Reviewing a nanobody against a clostridial phospholipid-binding protein

The site on this PBP family phospholipid-binding protein from Clostridia posed a mixed chemical problem. Built mostly from loops, it set aromatic rings and prolines beside histidines, lysines and an aspartate, so a binder had to cover nonpolar surface while accommodating nearby charges.

Target sequence: MNGLVVKTPAFENEGLIPKEYTGYGDDISPELHLTGIDEHAKSIIIIMDDMGHPVPAYNHWVIWNIPVMSIIPAHIPHGKTVETLSGAVQGRGYGRHRYKGPKPPFNWSHRYQFNVFTIDCMLDLPSASKKRDLLKAMNGHVLQQAELTGHYR

Starting nanobody: QVQLVESGGGLVQPGGSLRLSCAASGFDSEFLIMLVMGWFRQAPGQGLEAVAAIAVGNGSTYYADSVKGRFTISRDNSKNTLYLQMNSLRAEDTAVYYCAALPYEFDLNNRDSGYWGQGTLVTVSS

Co-folded model of the target and the binder:
């Protein structure tokens, strides 16, 4: 119970992710809307995982040092740094330095979790870093966490 | 060195049965859980078609609509062998059948993304 809520105009929580946000479509990141951001927040982190993958919580996307903002735009550009987000850093998930959306094979349906964090600092963490490195670096700095879940079939 | 070796193909009459086997070797156990293993077929003049598949890490299965109820995929972990039991065979099942081990989010337009057997011919003819 930390007051942070994440929503998206793209889909309802536990709803279906539209094709444009998947590897079967344009493979762009959805717009995220945050409410209840702690006044001490200094940056935002997003971790997106495939919860249906044989590898548990299979990481698709990691991005950190997003400036505090209530609306994180859709279609975050590819690259190690995101200039339109004040130099936010994209690490190495399944999407190397980019959002990589759902693309489950066949007719298999998966759950995808967007975990959004507010933290009390900016991280000095190189873009070569993966989810595990990010989790270690943010330990002790987390103010809030919220989750948004979508399905793709 | 990773190898996939198919066996069990041949000539069979309509309504008959065959069992295909695919012996897999050279895979790390940690790598294996990230793979989809399956049977894919190619009839003369046709593209490659997924017939049946199994996700090694969690056992999820897939069957093409054309084979549901007639074909059964299974895997023997101890022998690292994939099977396809093909019952009630029809002329349209005639094809070269390939065993494959593919990345979980594979692309059939790029066969180099995975490991493929040499194929085994199945002919269904009266």
């Amino acid at each position: 119970m930390n007051g942070l809520v994440v929503k998206t105009p793209a889909f309802e929580n536990e709803g279906l992710i539209p094709k444009e946000y998947t590897g079967y479509g344009d493979d762009i990141s959805p717009e995220l809307h945050l409410t209840g951001i702690d006044e001490h927040a200094k940056s935002i982190i997003i971790i997106m995982d495939d919860m249906g993958h044989p590898v548990p919580a299979y990481n698709h996307w990691v991005i950190w040092n997003i400036p505090v903002m209530s609306i994180i735009p859709a279609h975050i550009p590819h690259g190690k740094t995101v200039e339109t987000l004040s130099g936010a850093v994209q690490g190495r998930g399944y999407g190397r330095h980019r959002y990589k959306g759902p693309k489950p094979p066949f007719n298999w349906s998966h759950r995808y979790q967007f975990n959004v964090f507010t933290i009390d600092c900016m991280l000095d963490l190189p873009s070569a870093s993966k989810k595990r490195d990010l989790l270690k670096a943010m330990n002790g700095h987390v103010l809030q966490q919220a989750e948004l879940t979508g399905h793709y079939r | 060195q990773v190898q996939l070796v198919e066996s069990g193909g041949g000539l069979v009459q309509p309504g008959g049965s065959l069992r295909l086997s695919c012996a897999a070797s050279g895979f790390d156990s940690e790598f294996l859980i990230m793979l989809v293993m399956g049977w894919f077929r190619q009839a003369p003049g046709q593209g490659l078609e997924a017939v049946a598949a199994i996700a090694v890490g969690n056992g999820s299965t897939y069957y093409a609509d054309s084979v549901k109820g007639r074909f059964t995929i299974s895997r023997d972990n101890s022998k690292n062998t994939l099977y396809l039991q093909m019952n009630s065979l029809r002329a349209e099942d005639t094809a070269v059948y390939y065993c494959a081990a593919l990345p979980y989010e594979f692309d059939l337009n790029n066969r180099d993304s995975g490991y493929w057997g040499q194929g085994t011919l199945v002919t269904v003819s009266s």

All structures and binding changes described here were predicted by computation rather than measured. Numbering runs sequentially along each chain, without an antibody numbering scheme. Each variant was made from the current lead, initially the starting nanobody.

The first variant put aspartate in place of both Tyr62 in CDR2 and Glu105 in CDR3. The tyrosine had rested against target Phe106 and Trp108, while the glutamate had hydrogen-bonded to target Tyr94, touched Lys103 and sat near the like-charged Asp50. With this pair, the binder ended up with far worse predicted binding. No reliable bound arrangement emerged. Lost aromatic packing and a shorter reach to Tyr94 were both plausible causes.

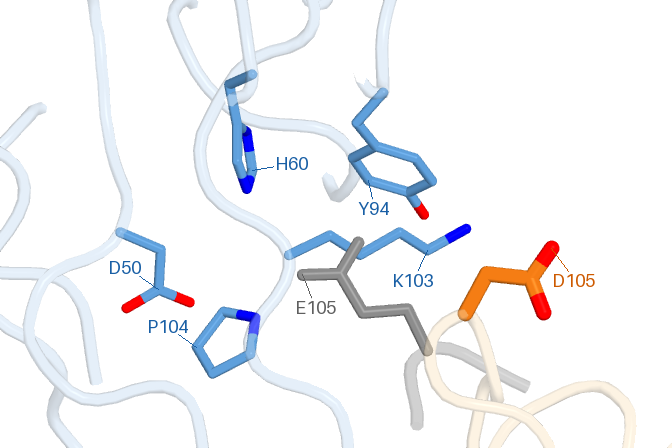
Aspartate (orange) in place of binder Glu105 (gray), with target Asp50, His60, Tyr94, Lys103 and Pro104 in blue. These views use one predicted model apiece and draw its polar contacts as dashes; the text counts only contacts that most of the models share.

Next came alanine in place of Gly57 and isoleucine in place of Ser60, CDR2 residues that had respectively grazed target Pro54 and lain against target Trp108. For this binder, the replacements were predicted to hinder binding. Ala57 pressed on Pro54, Ile60 stayed against Trp108, and binder Glu105 gained a hydrogen bond to the backbone of target Lys103. These contacts did not explain the decline.

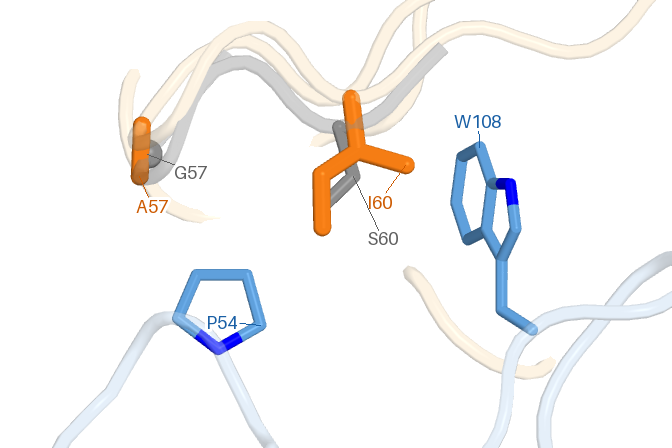
Isoleucine in place of binder Ser60 and alanine in place of Gly57, with target Pro54 and Trp108.

Alanine in place of Ile33 shortened a CDR1 side chain that had only brushed target Pro54. The resulting binder was a comparable predicted hit to the current lead, which was retained. Ala33 made the same glancing contact, suggesting that the larger side chain had contributed little.

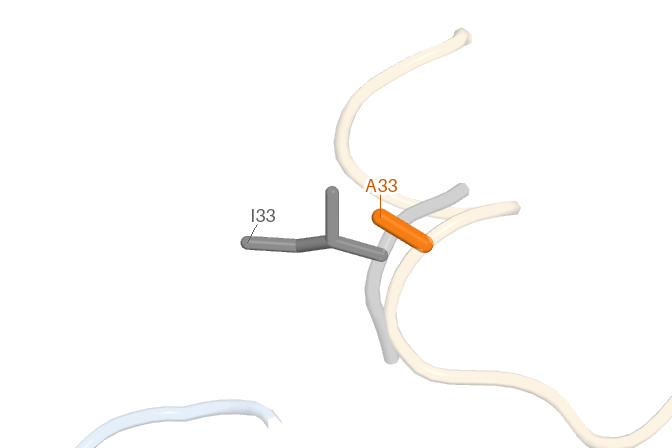
Alanine in place of binder Ile33, with no target residue near enough to be drawn.

Isoleucine in place of Ser60, the neighbor of target Trp108, was then tried alone. The binder was predicted to bind about as well as before, and the replacement was not kept. Ile60 still met Trp108, so extra nonpolar bulk apparently offered little. This pointed to Ala57, alone or in combination, as the earlier liability, perhaps because the loop needed glycine's flexibility.

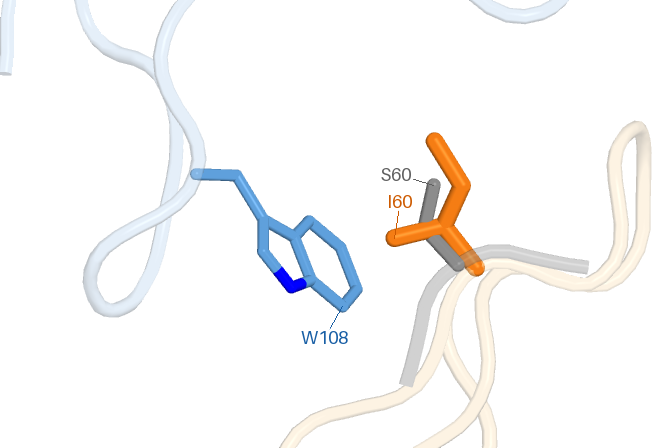
Isoleucine in place of binder Ser60, beside target Trp108.

Another CDR2 variant put histidine in place of Asn58 and leucine in place of both Ser60 and Tyr62. Asn58 had touched target Pro54, Ser60 target Trp108, and Tyr62 both target Phe106 and Trp108. Together, the replacements greatly hindered modelled binding. The nanobody could not be placed with confidence. Leucine may have been a poor substitute for tyrosine's flat ring, although the three effects could not be separated.

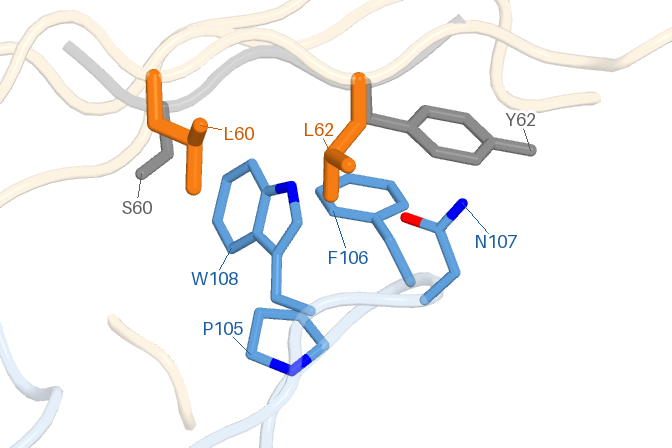
Leucine in place of binder Tyr62 and Ser60, laid onto the earlier pose beside target Pro105, Phe106, Asn107 and Trp108.

Tryptophan in place of Ala55 in CDR2 came with isoleucine in place of the binder's Phe106 in CDR3. The alanine had sat against target Trp108, and the phenylalanine against target Pro105 and Phe106. This binder was a far weaker predicted hit than the current lead. Its position on the target was uncertain, and either crowding by tryptophan or loss of the phenyl ring could have been responsible.

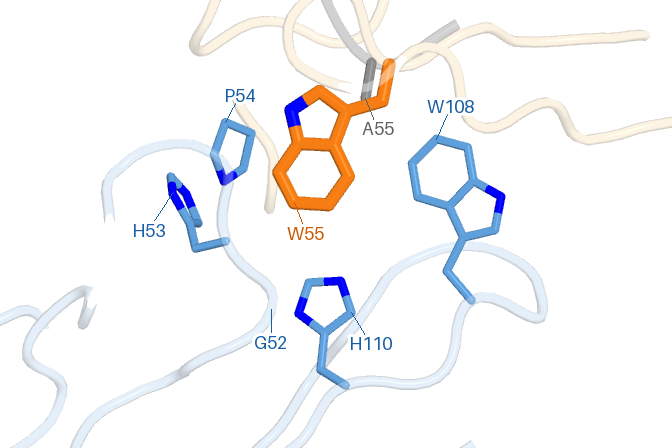
Tryptophan in place of binder Ala55, with target Gly52, His53, Pro54, Trp108 and His110.

Arginine in place of Tyr62 changed only the CDR2 residue spanning target Phe106 and Trp108. The binder ended up binding far worse in the prediction. No dependable complex was obtained. This replacement isolated the importance of Tyr62, whose broad ring probably covered the two target aromatics better than a flexible, charged chain could.

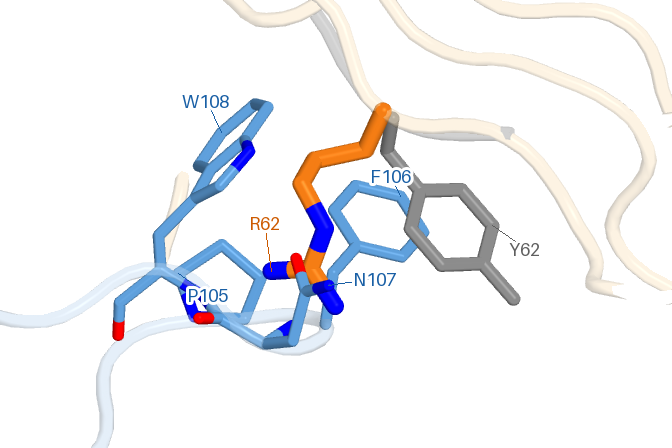
Arginine in place of binder Tyr62, laid onto the earlier pose beside target Pro105, Phe106, Asn107 and Trp108.

Arginine in place of Ser60 changed another CDR2 contact with target Trp108. For this binder, the replacement helped predicted binding, and the variant became the current lead. Arg60 lay against Trp108 and hydrogen-bonded to the backbone of target Ser109. Binder Met34 also gained contact with target His53, and binder Tyr62 with target Asn107. Arginine plausibly combined a packing stem with a polar tip, which isoleucine lacked.

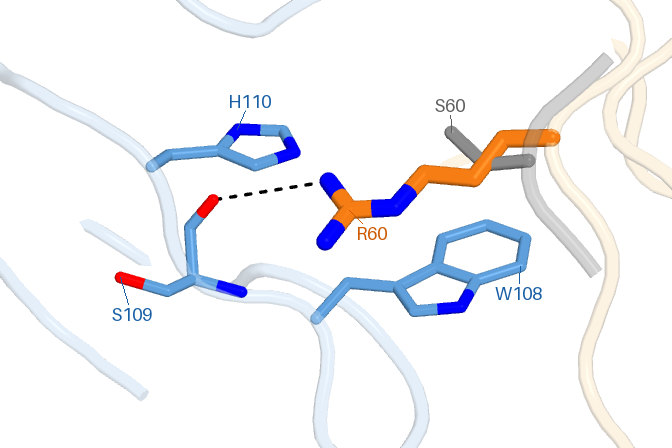
Arginine in place of binder Ser60, with target Trp108, Ser109 and His110.

The next variant carried tryptophan in place of Val36, a CDR1 contact with target Phe106, and methionine in place of Arg60, which had engaged target Trp108 and Ser109. It was a much weaker computed hit than the current lead. No trustworthy pose remained. Tryptophan may have crowded target Phe106, while methionine could not supply arginine's hydrogen bond.

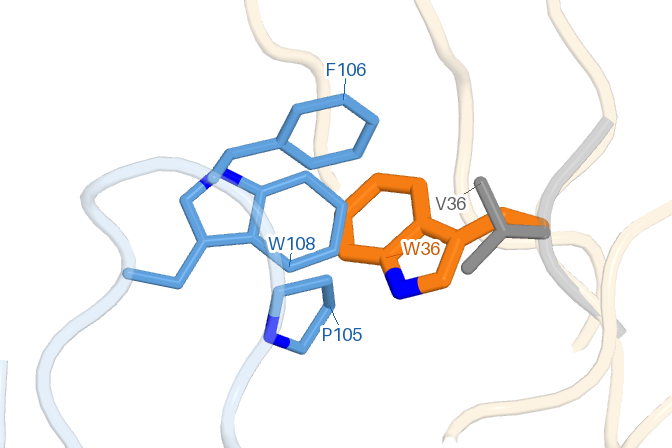
Tryptophan in place of binder Val36, laid onto the earlier pose beside target Pro105, Phe106 and Trp108.

Aspartate in place of Ser29 and glutamate in place of Phe31, CDR1 positions without consistent target contact, accompanied tryptophan in place of Tyr104. That CDR3 tyrosine had nestled among target His53, Pro54, Pro105, Trp108 and His110, hydrogen-bonding to the last. The binder ended up with far worse modelled binding. Trp104 kept those neighbors but lost the hydrogen bond, and binder Met34 gained contact with target Val55. The missing hydroxyl was a likely cause, though the added charges could not be excluded.

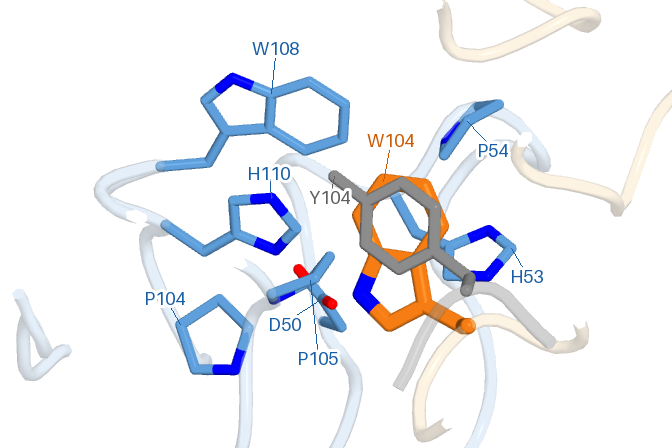
Tryptophan in place of binder Tyr104, with target residues including His53, Pro54, Pro105, Trp108 and His110.

Aspartate in place of Pro103 and leucine in place of Asn109 changed two CDR3 residues that had no persistent hold on the target. The pair helped predicted binding and joined Arg60 in the current lead. Asp103 hydrogen-bonded to target Tyr94, while Leu109 found no regular partner. Binder Glu105 gave up a hydrogen bond to Tyr94 and gained a salt bridge with target Lys100, and binder Met34 lost contact with target His53 and Tyr58. The reorganized polar network probably helped, but neither replacement was tested alone.

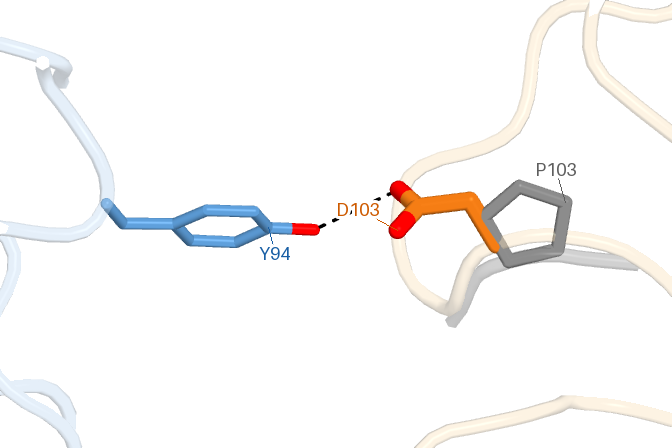
Aspartate in place of binder Pro103, beside target Tyr94.

Glutamate in place of Val36 altered the CDR1 residue resting on target Phe106. This binder was a far weaker predicted hit than the current lead. It had no convincing bound position, plausibly because burying a carboxylate against a phenyl ring cost hydration without offering a polar partner.

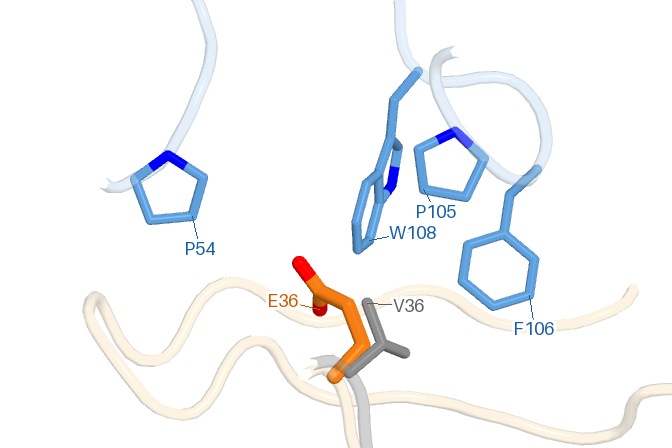
Glutamate in place of binder Val36, laid onto the earlier pose beside target Pro54, Pro105, Phe106 and Trp108.

A CDR1 variant put glutamate in place of Phe31 and alanine in place of both Ile33 and Met34. Phe31 had lacked a stable contact, Ile33 had grazed target Pro54, and Met34 had leaned on target Val55. The binder ended up with better predicted binding, and all three replacements were carried forward. Ala33 only brushed target Pro54 and Val55, Ala34 skimmed target His53 and Val55, and binder Thr61 lost its backbone hydrogen bond to target Trp108. These sparser contacts left the improvement unexplained.

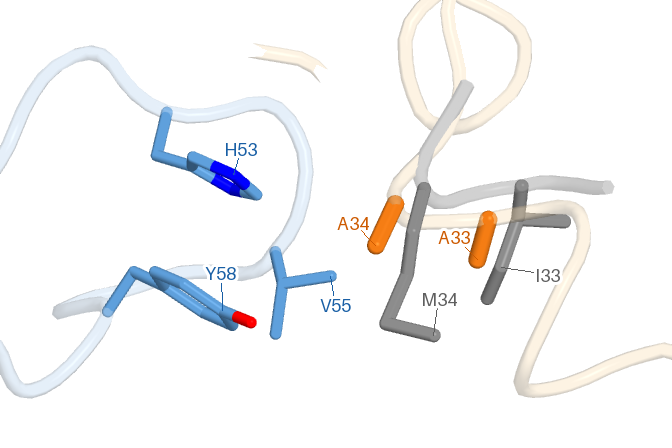
Alanine in place of binder Met34 and Ile33, with target His53, Val55 and Tyr58.

Methionine in place of Ala34, which had lightly touched target His53 and Val55, was paired with arginine in place of Glu105. The glutamate, though near target Asp50, had bonded with target Tyr94, Lys100 and Lys103. For this binder, the pair severely hindered computed binding. Arg105 formed a salt bridge with target Asp27 and a hydrogen bond to the backbone of Gly101, but approached the positive target Arg98 and Lys100. Met34 met target Val55 and Tyr58, and binder Thr61 regained its backbone bond, while binder Tyr104 lost its bond to target His110. Repulsion and that lost bond may have outweighed the gains.

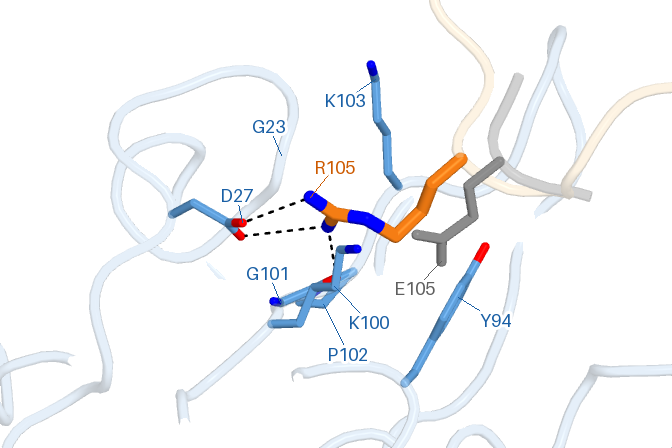
Arginine in place of binder Glu105, with target residues including Asp27, Tyr94, Lys100, Gly101 and Lys103.

Aspartate in place of Val36 came with glycine in place of Asp107 in CDR3. The valine had contacted target Phe106, and Asp107 had just reached target Lys103. This binder was a much weaker predicted hit than the current lead. Its placement was unreliable. The result echoed glutamate at position 36, suggesting again that an acid was unwelcome there, although glycine might also have loosened CDR3.

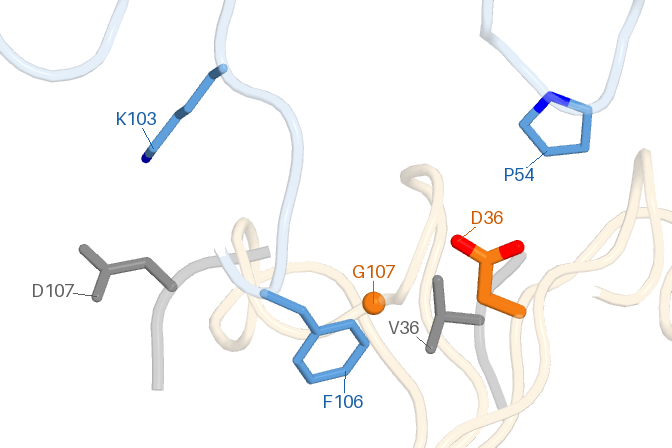
Aspartate in place of binder Val36 and glycine in place of Asp107, laid onto the earlier pose beside target Pro54, Lys103 and Phe106.

The best design overall carried Glu31, Ala33, Ala34, Arg60, Asp103 and Leu109, and was predicted to bind far better than the starting nanobody, with a confidently modelled interface.

Final nanobody: QVQLVESGGGLVQPGGSLRLSCAASGFDSEELAALVMGWFRQAPGQGLEAVAAIAVGNGRTYYADSVKGRFTISRDNSKNTLYLQMNSLRAEDTAVYYCAALDYEFDLLNRDSGYWGQGTLVTVSS

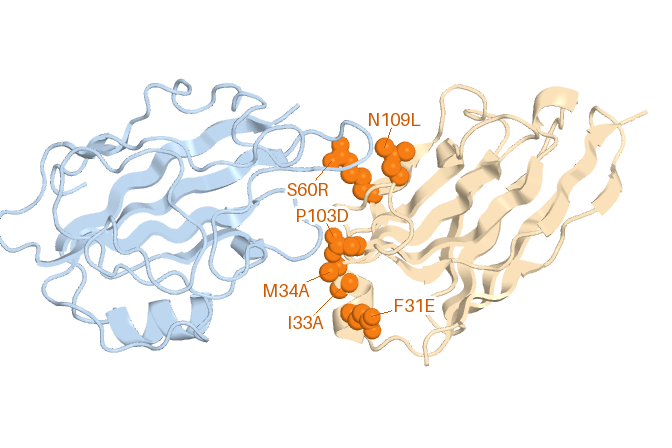
The whole final complex, with the target pale blue, the binder pale orange and side chains that differ from the start as orange spheres.

The predictions favored a close, largely nonpolar fit around target Phe106 and Trp108, supplied by binder Val36, Ala53, Ala55, Tyr62 and Phe106. Single replacements most directly supported an aromatic ring at 62 and an uncharged residue at 36. Arginine was the best residue tried at 60, although its bond to target Ser109 was not evident in the final model. In CDR3, the favored arrangement had Tyr104 bonding to target His110, with acids at 103 and 105 facing target Tyr94 and Lys100. Small residues sufficed at binder positions 33 and 34.

The predictions argued against arginine at binder position 62 and acids at 36. Less certainly, because other replacements came with them, they also disfavored tryptophan at 36, 55 or 104, alanine at 57, leucine or aspartate at 62, and arginine or aspartate at 105. On the whole, they favored preserving the aromatic fit and matching the polar groups around it over simply adding contacts.